Client: The target is a UBC core domain-containing protein from Pseudomonadota.

Target sequence: MTWTVTQQQRLALEHQILQNEGFAQFGVYHYATYDTYNASGTATTSSGRSYQLFCTIPPGYPTERPSLYITDPKPLLNYHGAVISGLGVSHAMHTLEPHSAGWVQICHWRADRWHAGIVLQKVFLKAMLWLEAYEQHLATGRDLADFVRTMQEAA

Starting minibinder: MTMQQEILRTFVELAEQSDTASLENRKEILREVRSRMKGKFPADDIDDFLNDLGRDFFGVSISDID

A model of the two together, with the target as the first chain:
């Protein structure tokens, strides 16, 4: 697979946008061995808890929607102590099919709402929203689904 | 706690207590977040971040919430 010059220029710009727009601890990285791109960083919520976020960049980016994972903590548990990745696709937790490594996949932008004008900074902003809502779920037992889905549809 | 962390926490707390299908409730949430952050952070920084949240999640520009 070969990344076009336009894709490489876009991904370099994405790195600068992250650095300049509230995600200084995040970056876009090229992995030369497999010729892949990923974006990643440490997200710290208002409670002071930290999560490792990992976003895989598909070959058709930016037209193709990226996938967003939490790689640490692993496992990630719900209010009831159940392993979230073990639930598969979960409307209640607003998650997609987990990575084969057991990483929770966060639903960020719906596939029918994704477009090339959306930058990775906005994907990670939705991740931060999901993490704050997840911590509210841990405190209250309420599901994420209706809250997070309604906000995404309003955008 | 950073400005963004405080704004996001407050935003989520208020949104969980409201019917966010209502445009007026979405505007009220943004107004209340702005009100709570006043005096804690520079006003322009608050407005810039709230405008991002409003447009991205609520379909509302901060200029419309007077």

All structures and binding outcomes here are computed, not measured.

In the first trial, binder Arg9, in helix 1, rests against target Ser46. If we make p.Arg9Val, do we lose affinity?

Consultant: Yes, predicted affinity falls, so the starting design remains the baseline. The variant has no reliable pose. Valine may be too short, and its beta-branching suits helices poorly.

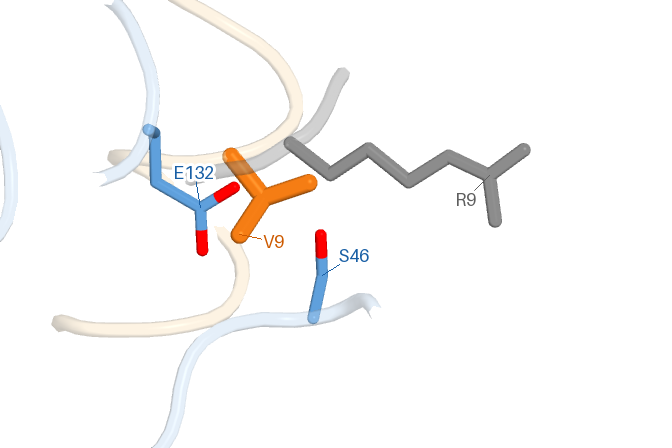
Binder p.Arg9Val near target Ser46 and Glu132, with the old side chain gray, the new one orange and target residues blue. Dashes in these pictures mark polar contacts in a single prediction; the discussion ignores those that don't recur across predictions.

Client: Binder Ala15, in helix 1, grazes target Phe147. Is the p.Ala15Glu variant a poorer binder than the baseline?

Consultant: Yes, it is predicted to be far poorer, and its placement is uncertain. A larger, charged side chain probably fits badly beside this hydrophobic surface.

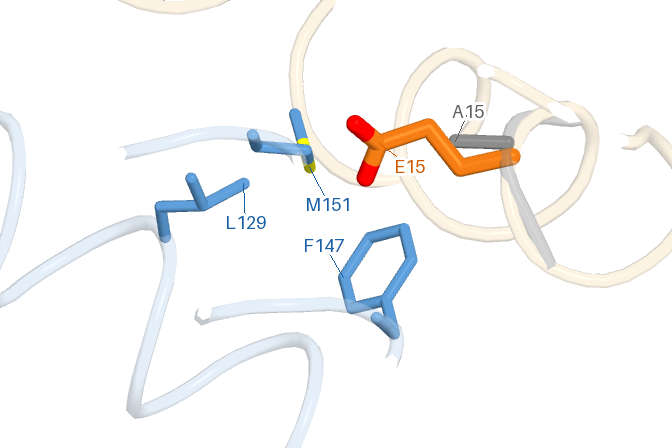
Binder p.Ala15Glu laid onto the baseline pose, with target Leu129, Phe147 and Met151.

Client: Binder Met1, in the opening loop, lies against target Ser46. Should p.Met1Pro be considered a gain-of-binding variant?

Consultant: No, predicted binding is about neutral, so methionine stays. Proline only brushes that serine, suggesting the contact matters little.

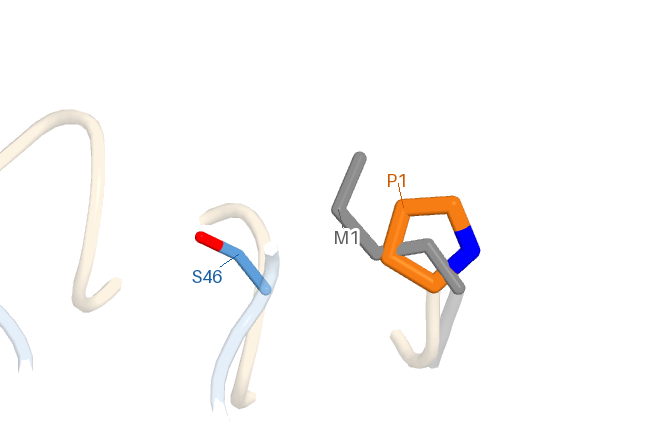
Binder p.Met1Pro beside target Ser46.

Client: Binder Arg55, in helix 3, just reaches target Ala155. If we make p.Arg55His, do we lose affinity?

Consultant: No, modelled affinity is roughly kept, and the baseline stands. Histidine makes no lasting target contact, so this position seems peripheral.

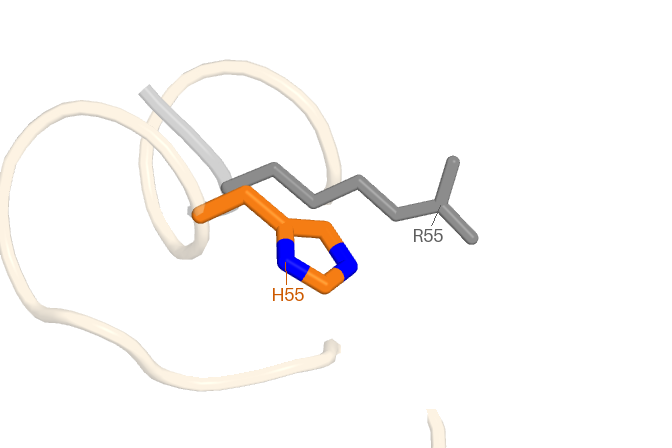
Binder p.Arg55His, with no target residue close enough to draw.

Client: Back at binder Arg9, which leans on target Ser46, is p.Arg9Thr a poorer binder than the baseline?

Consultant: Yes, a poorer one in the prediction, with no dependable pose. Threonine, like valine, is short and beta-branched, so both may sacrifice reach or helix stability.

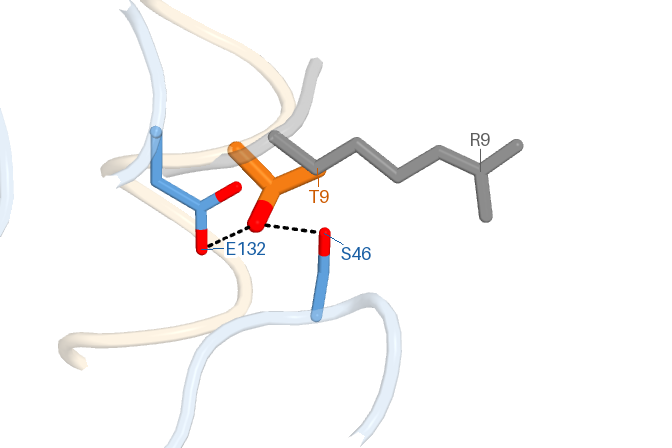
Binder p.Arg9Thr with target Ser46 and Glu132.

Client: Binder Met1 touches target Ser46, and binder Gln5, in helix 1, hydrogen-bonds to the target's Thr44 backbone while contacting its Thr45 and Ser46. Binder loop residue Ala21 skims target Thr150, and binder Asp56, in helix 3, forms a salt bridge with target Lys122. Should p.Met1Val/p.Gln5Asn/p.Ala21Arg/p.Asp56Glu be considered a gain-of-binding variant?

Consultant: No, it loses predicted binding and cannot be placed reliably, so the set is dropped. The shorter asparagine might miss the backbone hydrogen bond, but this trial cannot single out one change.

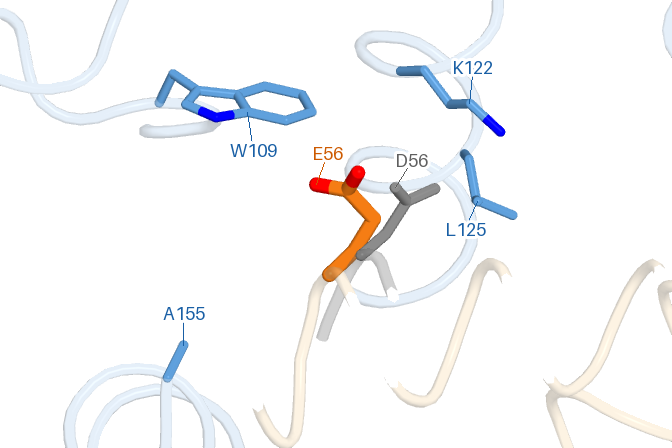
The binder's p.Asp56Glu change from this set, with target Trp109, Lys122, Leu125 and Ala155.

Client: Binder Ala21 only skims target Thr150. If we make p.Ala21Asn, do we lose affinity?

Consultant: No, computed affinity is about the same, and alanine stays. Asparagine grazes target Thr150 and Glu153, probably too lightly to matter.

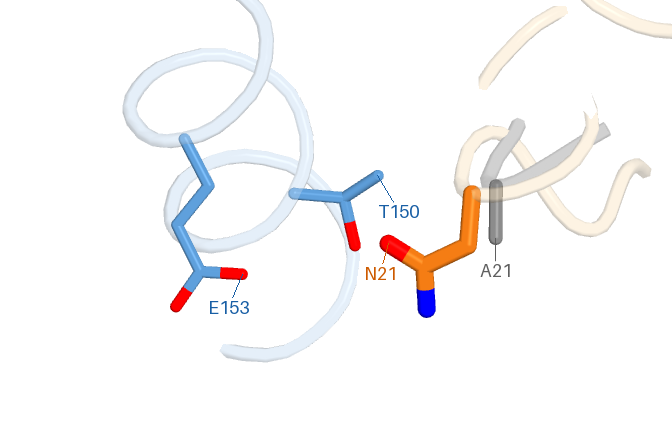
Binder p.Ala21Asn near target Thr150 and Glu153.

Client: Binder Asp52, in helix 3, also forms a salt bridge with target Lys122. Is p.Asp52Gln a poorer binder than the baseline?

Consultant: No, it is predicted to be roughly equivalent, and is not adopted. The pose differs, however, with glutamine brushing target Val5 and Thr6. The charge may help position the binder, though the contacts don't explain the tie.

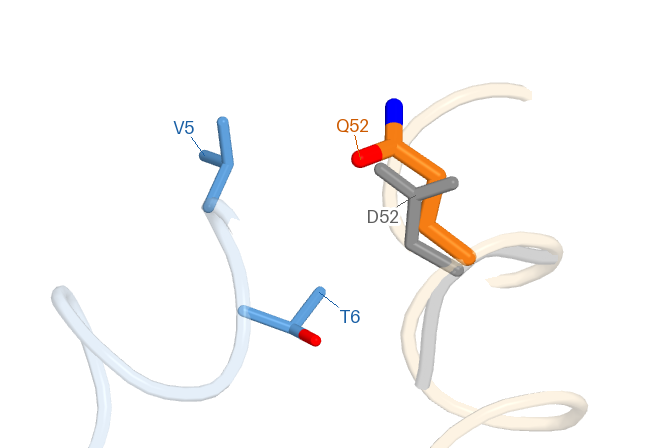
Binder p.Asp52Gln near target Val5 and Thr6, with the old binder laid onto the new pose.

Client: Binder Asp56 pairs with target Lys122. Should p.Asp56Glu alone be considered a gain-of-binding variant?

Consultant: Yes, it gains predicted binding and becomes the baseline. Glutamate lies against target Lys122 and Leu125, its extra methylene plausibly adding reach while preserving charge. Elsewhere, binder Gln4 gains a hydrogen bond to the target's Gly22 backbone, and binder Leu8 meets target Leu129. The earlier combination thus hides a useful change.

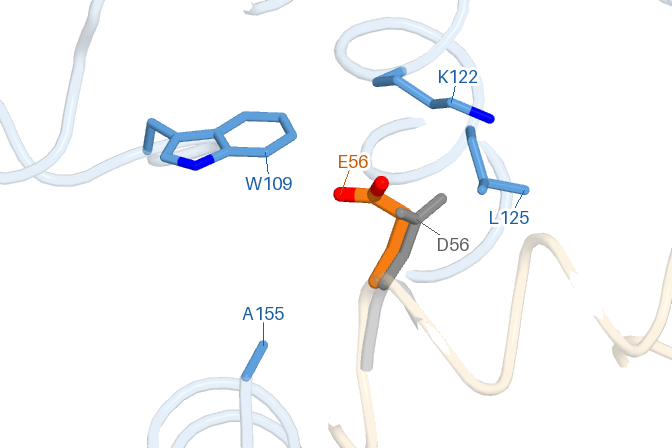
Binder p.Asp56Glu with target Trp109, Lys122, Leu125 and Ala155.

Client: Binder Glu56 now rests on target Lys122 and Leu125. If we make p.Glu56Lys, do we lose affinity?

Consultant: Yes, predicted affinity falls steeply, and no trustworthy pose emerges. The positive charge probably repels target Lys122, and glutamate stays.

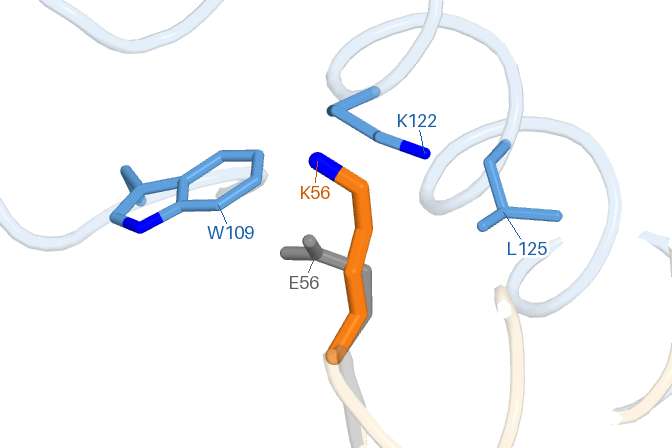
Binder p.Glu56Lys laid onto the baseline pose, with target Trp109, Lys122 and Leu125.

Client: Binder Phe57, in helix 3, contacts target Leu125, Lys126, Leu129 and Met151. Is p.Phe57Val a poorer binder than the baseline?

Consultant: No, it is a better binder in the prediction, and is carried forward. Valine keeps only target Leu129. Binder Asp52 gains a hydrogen bond to target Gln121 and contact with target Lys122, while binder Leu53 leaves target Leu125. Removing the bulky ring may let the helix settle more comfortably.

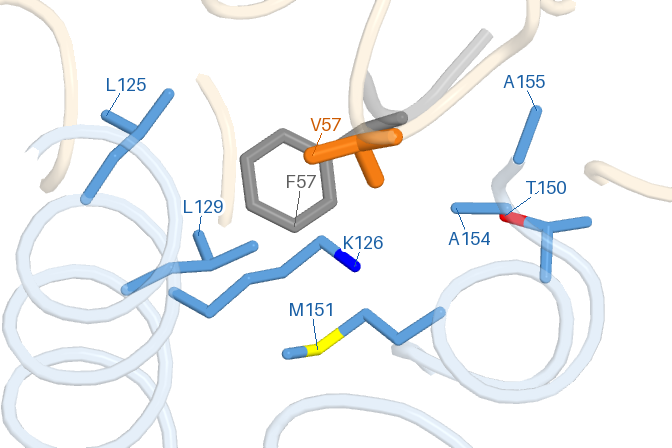
Binder p.Phe57Val with target Leu125, Lys126, Leu129 and Met151 among the residues drawn.

Client: Binder Glu56 still lies against target Lys122 and Leu125. Should p.Glu56Gln be considered a gain-of-binding variant?

Consultant: No, it loses predicted binding heavily, so glutamate remains. Glutamine contacts target Trp109 and Lys122, and binder Asp52 loses its bond to target Gln121. Glutamine is similar in size but neutral, so this result and the lysine one both suggest that negative charge matters.

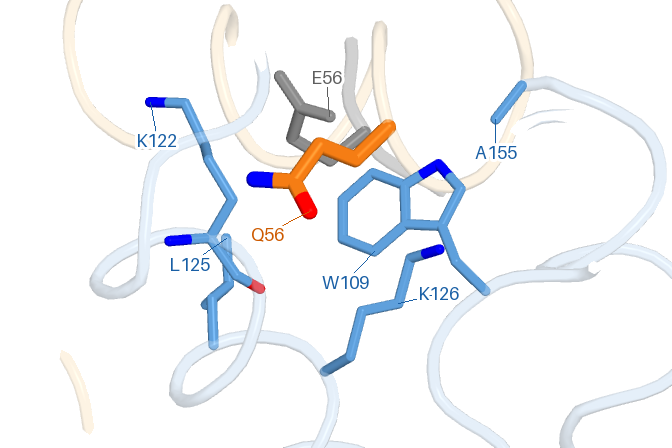
Binder p.Glu56Gln with target Trp109, Lys122, Leu125, Lys126 and Ala155.

Client: Binder Asp66, at the end of the chain, has no stable target contact. If we make p.Asp66Asn, do we lose affinity?

Consultant: No, expected affinity is about level, and the baseline holds. Asparagine finds no steady partner either. Binder Glu16 loses its salt bridge to target Arg142, hinting that the bridge is dispensable.

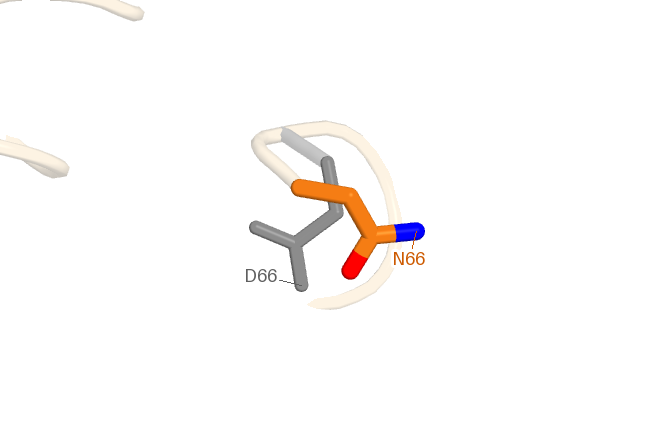
Binder p.Asp66Asn, with no target residue near enough to show.

Client: Binder Gln5 now hydrogen-bonds to the backbone of target Thr44 and Thr45, and sits against target Thr45 and Ser46. Is p.Gln5Glu a poorer binder than the baseline?

Consultant: Yes, it is modelled as far poorer, without a reliable pose, so glutamine stays. Its amide can donate hydrogen bonds to backbone carbonyls, whereas a carboxylate cannot, which may explain the loss.

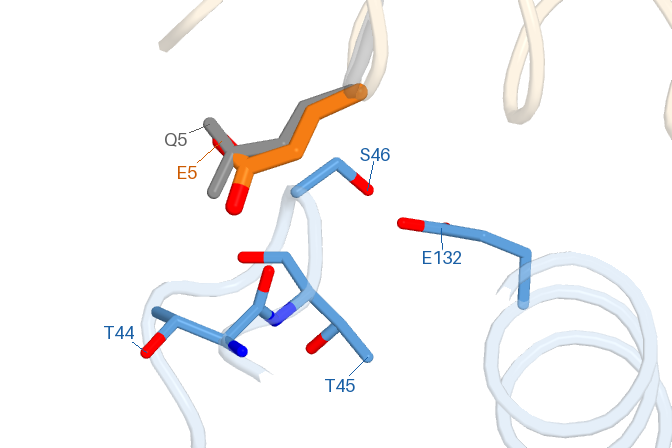
Binder p.Gln5Glu laid onto the baseline pose, with target Thr44, Thr45, Ser46 and Glu132.

Client: Binder Glu16, in helix 1, hydrogen-bonds to target Gln136 and Thr140 and forms that salt bridge with target Arg142. Should p.Glu16Gly be considered a gain-of-binding variant?

Consultant: Yes, the predicted gain is large, and this becomes the baseline. The side-chain contacts vanish, and the glycine backbone hydrogen-bonds to target Arg142. Perhaps glycine permits a closer approach or avoids the cost of stripping water from a carboxylate.

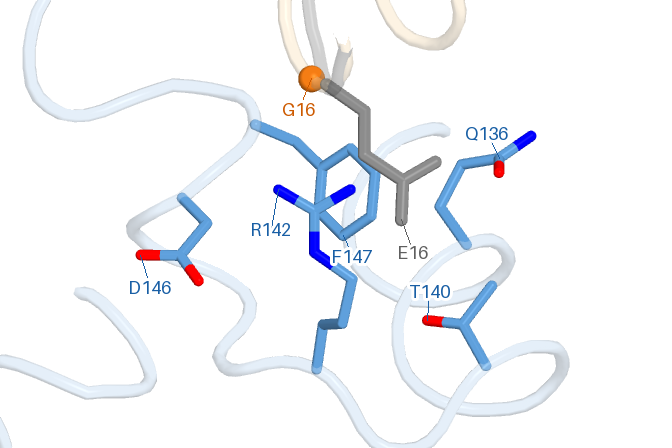
Binder p.Glu16Gly with target Gln136, Thr140, Arg142, Asp146 and Phe147.

Client: Binder Ala15 grazes target Asp146 and Phe147, binder Ala21 skims target Thr150, and binder Ile29, in helix 2, has no lasting target contact. Binder Asp52 hydrogen-bonds to target Gln121 and pairs with target Lys122. If we make p.Ala15Ser/p.Ala21Ser/p.Ile29Val/p.Asp52Leu, do we lose affinity?

Consultant: No, we gain predicted affinity, and the whole set is kept. Binder Ser15 retains the same light contacts, and binder Val29 still has no steady partner. Binder Ser21 meets target Arg149, and binder Leu52 rests on target Leu125.

Elsewhere, binder Arg26 reaches target Glu153, while binder Glu56 gains a salt bridge with target Lys122 and a backbone hydrogen bond to target Lys126. Leucine may add hydrophobic contact as glutamate takes over the charge pairing, but no single change can be credited.

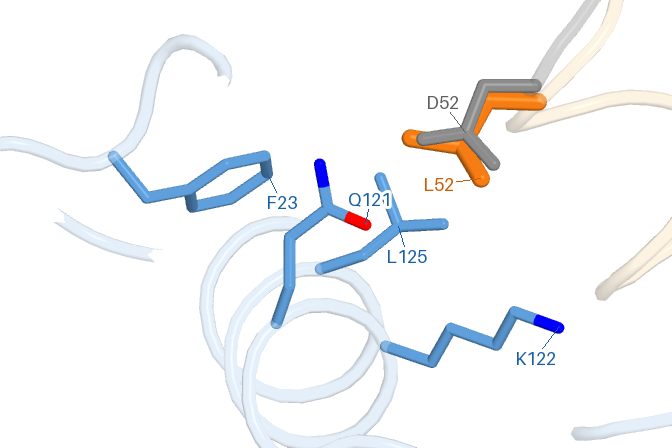
The binder's p.Asp52Leu change from this set, with target Phe23, Gln121, Lys122 and Leu125.

Client: Which design is best overall?

Consultant: This last one, carrying p.Ala15Ser/p.Glu16Gly/p.Ala21Ser/p.Ile29Val/p.Asp52Leu/p.Asp56Glu/p.Phe57Val. It is predicted to bind far better than the start, with a confidently modelled interface.

Final sequence: MTMQQEILRTFVELSGQSDTSSLENRKEVLREVRSRMKGKFPADDIDDFLNLLGREVFGVSISDID

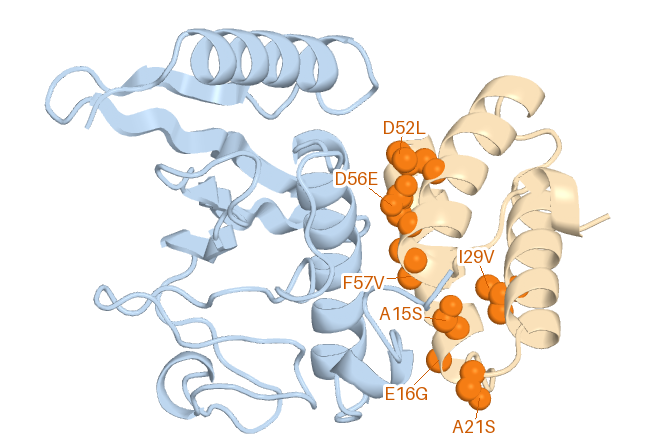
The final complex, with the target pale blue, the binder pale orange and side chains that differ from the start as orange spheres.

Client: What does this target want from a binder?

Consultant: The predictions favor a hydrophobic face built from binder helices 1 and 3. Binder Leu8, Phe11 and Val57 cover target Leu129, binder Phe49 and Leu52 cover target Leu125, and binder Val12 sits against target Ala133 and Phe147. Most of this rests on modelled contacts, though at binder position 57 valine directly outperforms phenylalanine.

Around that face, they favor glutamine at binder position 5 to bond with the target backbone, glutamate at 56 beside target Lys122, and glycine at 16 beside target Arg142. They also favor keeping arginine at binder position 9 and a small residue at 15.

On the binder, they argue against glutamate at 5, 15 or 16, valine or threonine at 9, and neutralizing or reversing the charge at 56. A side chain with many contacts can still be worth shrinking, as the predicted gains at 16 and 57 show.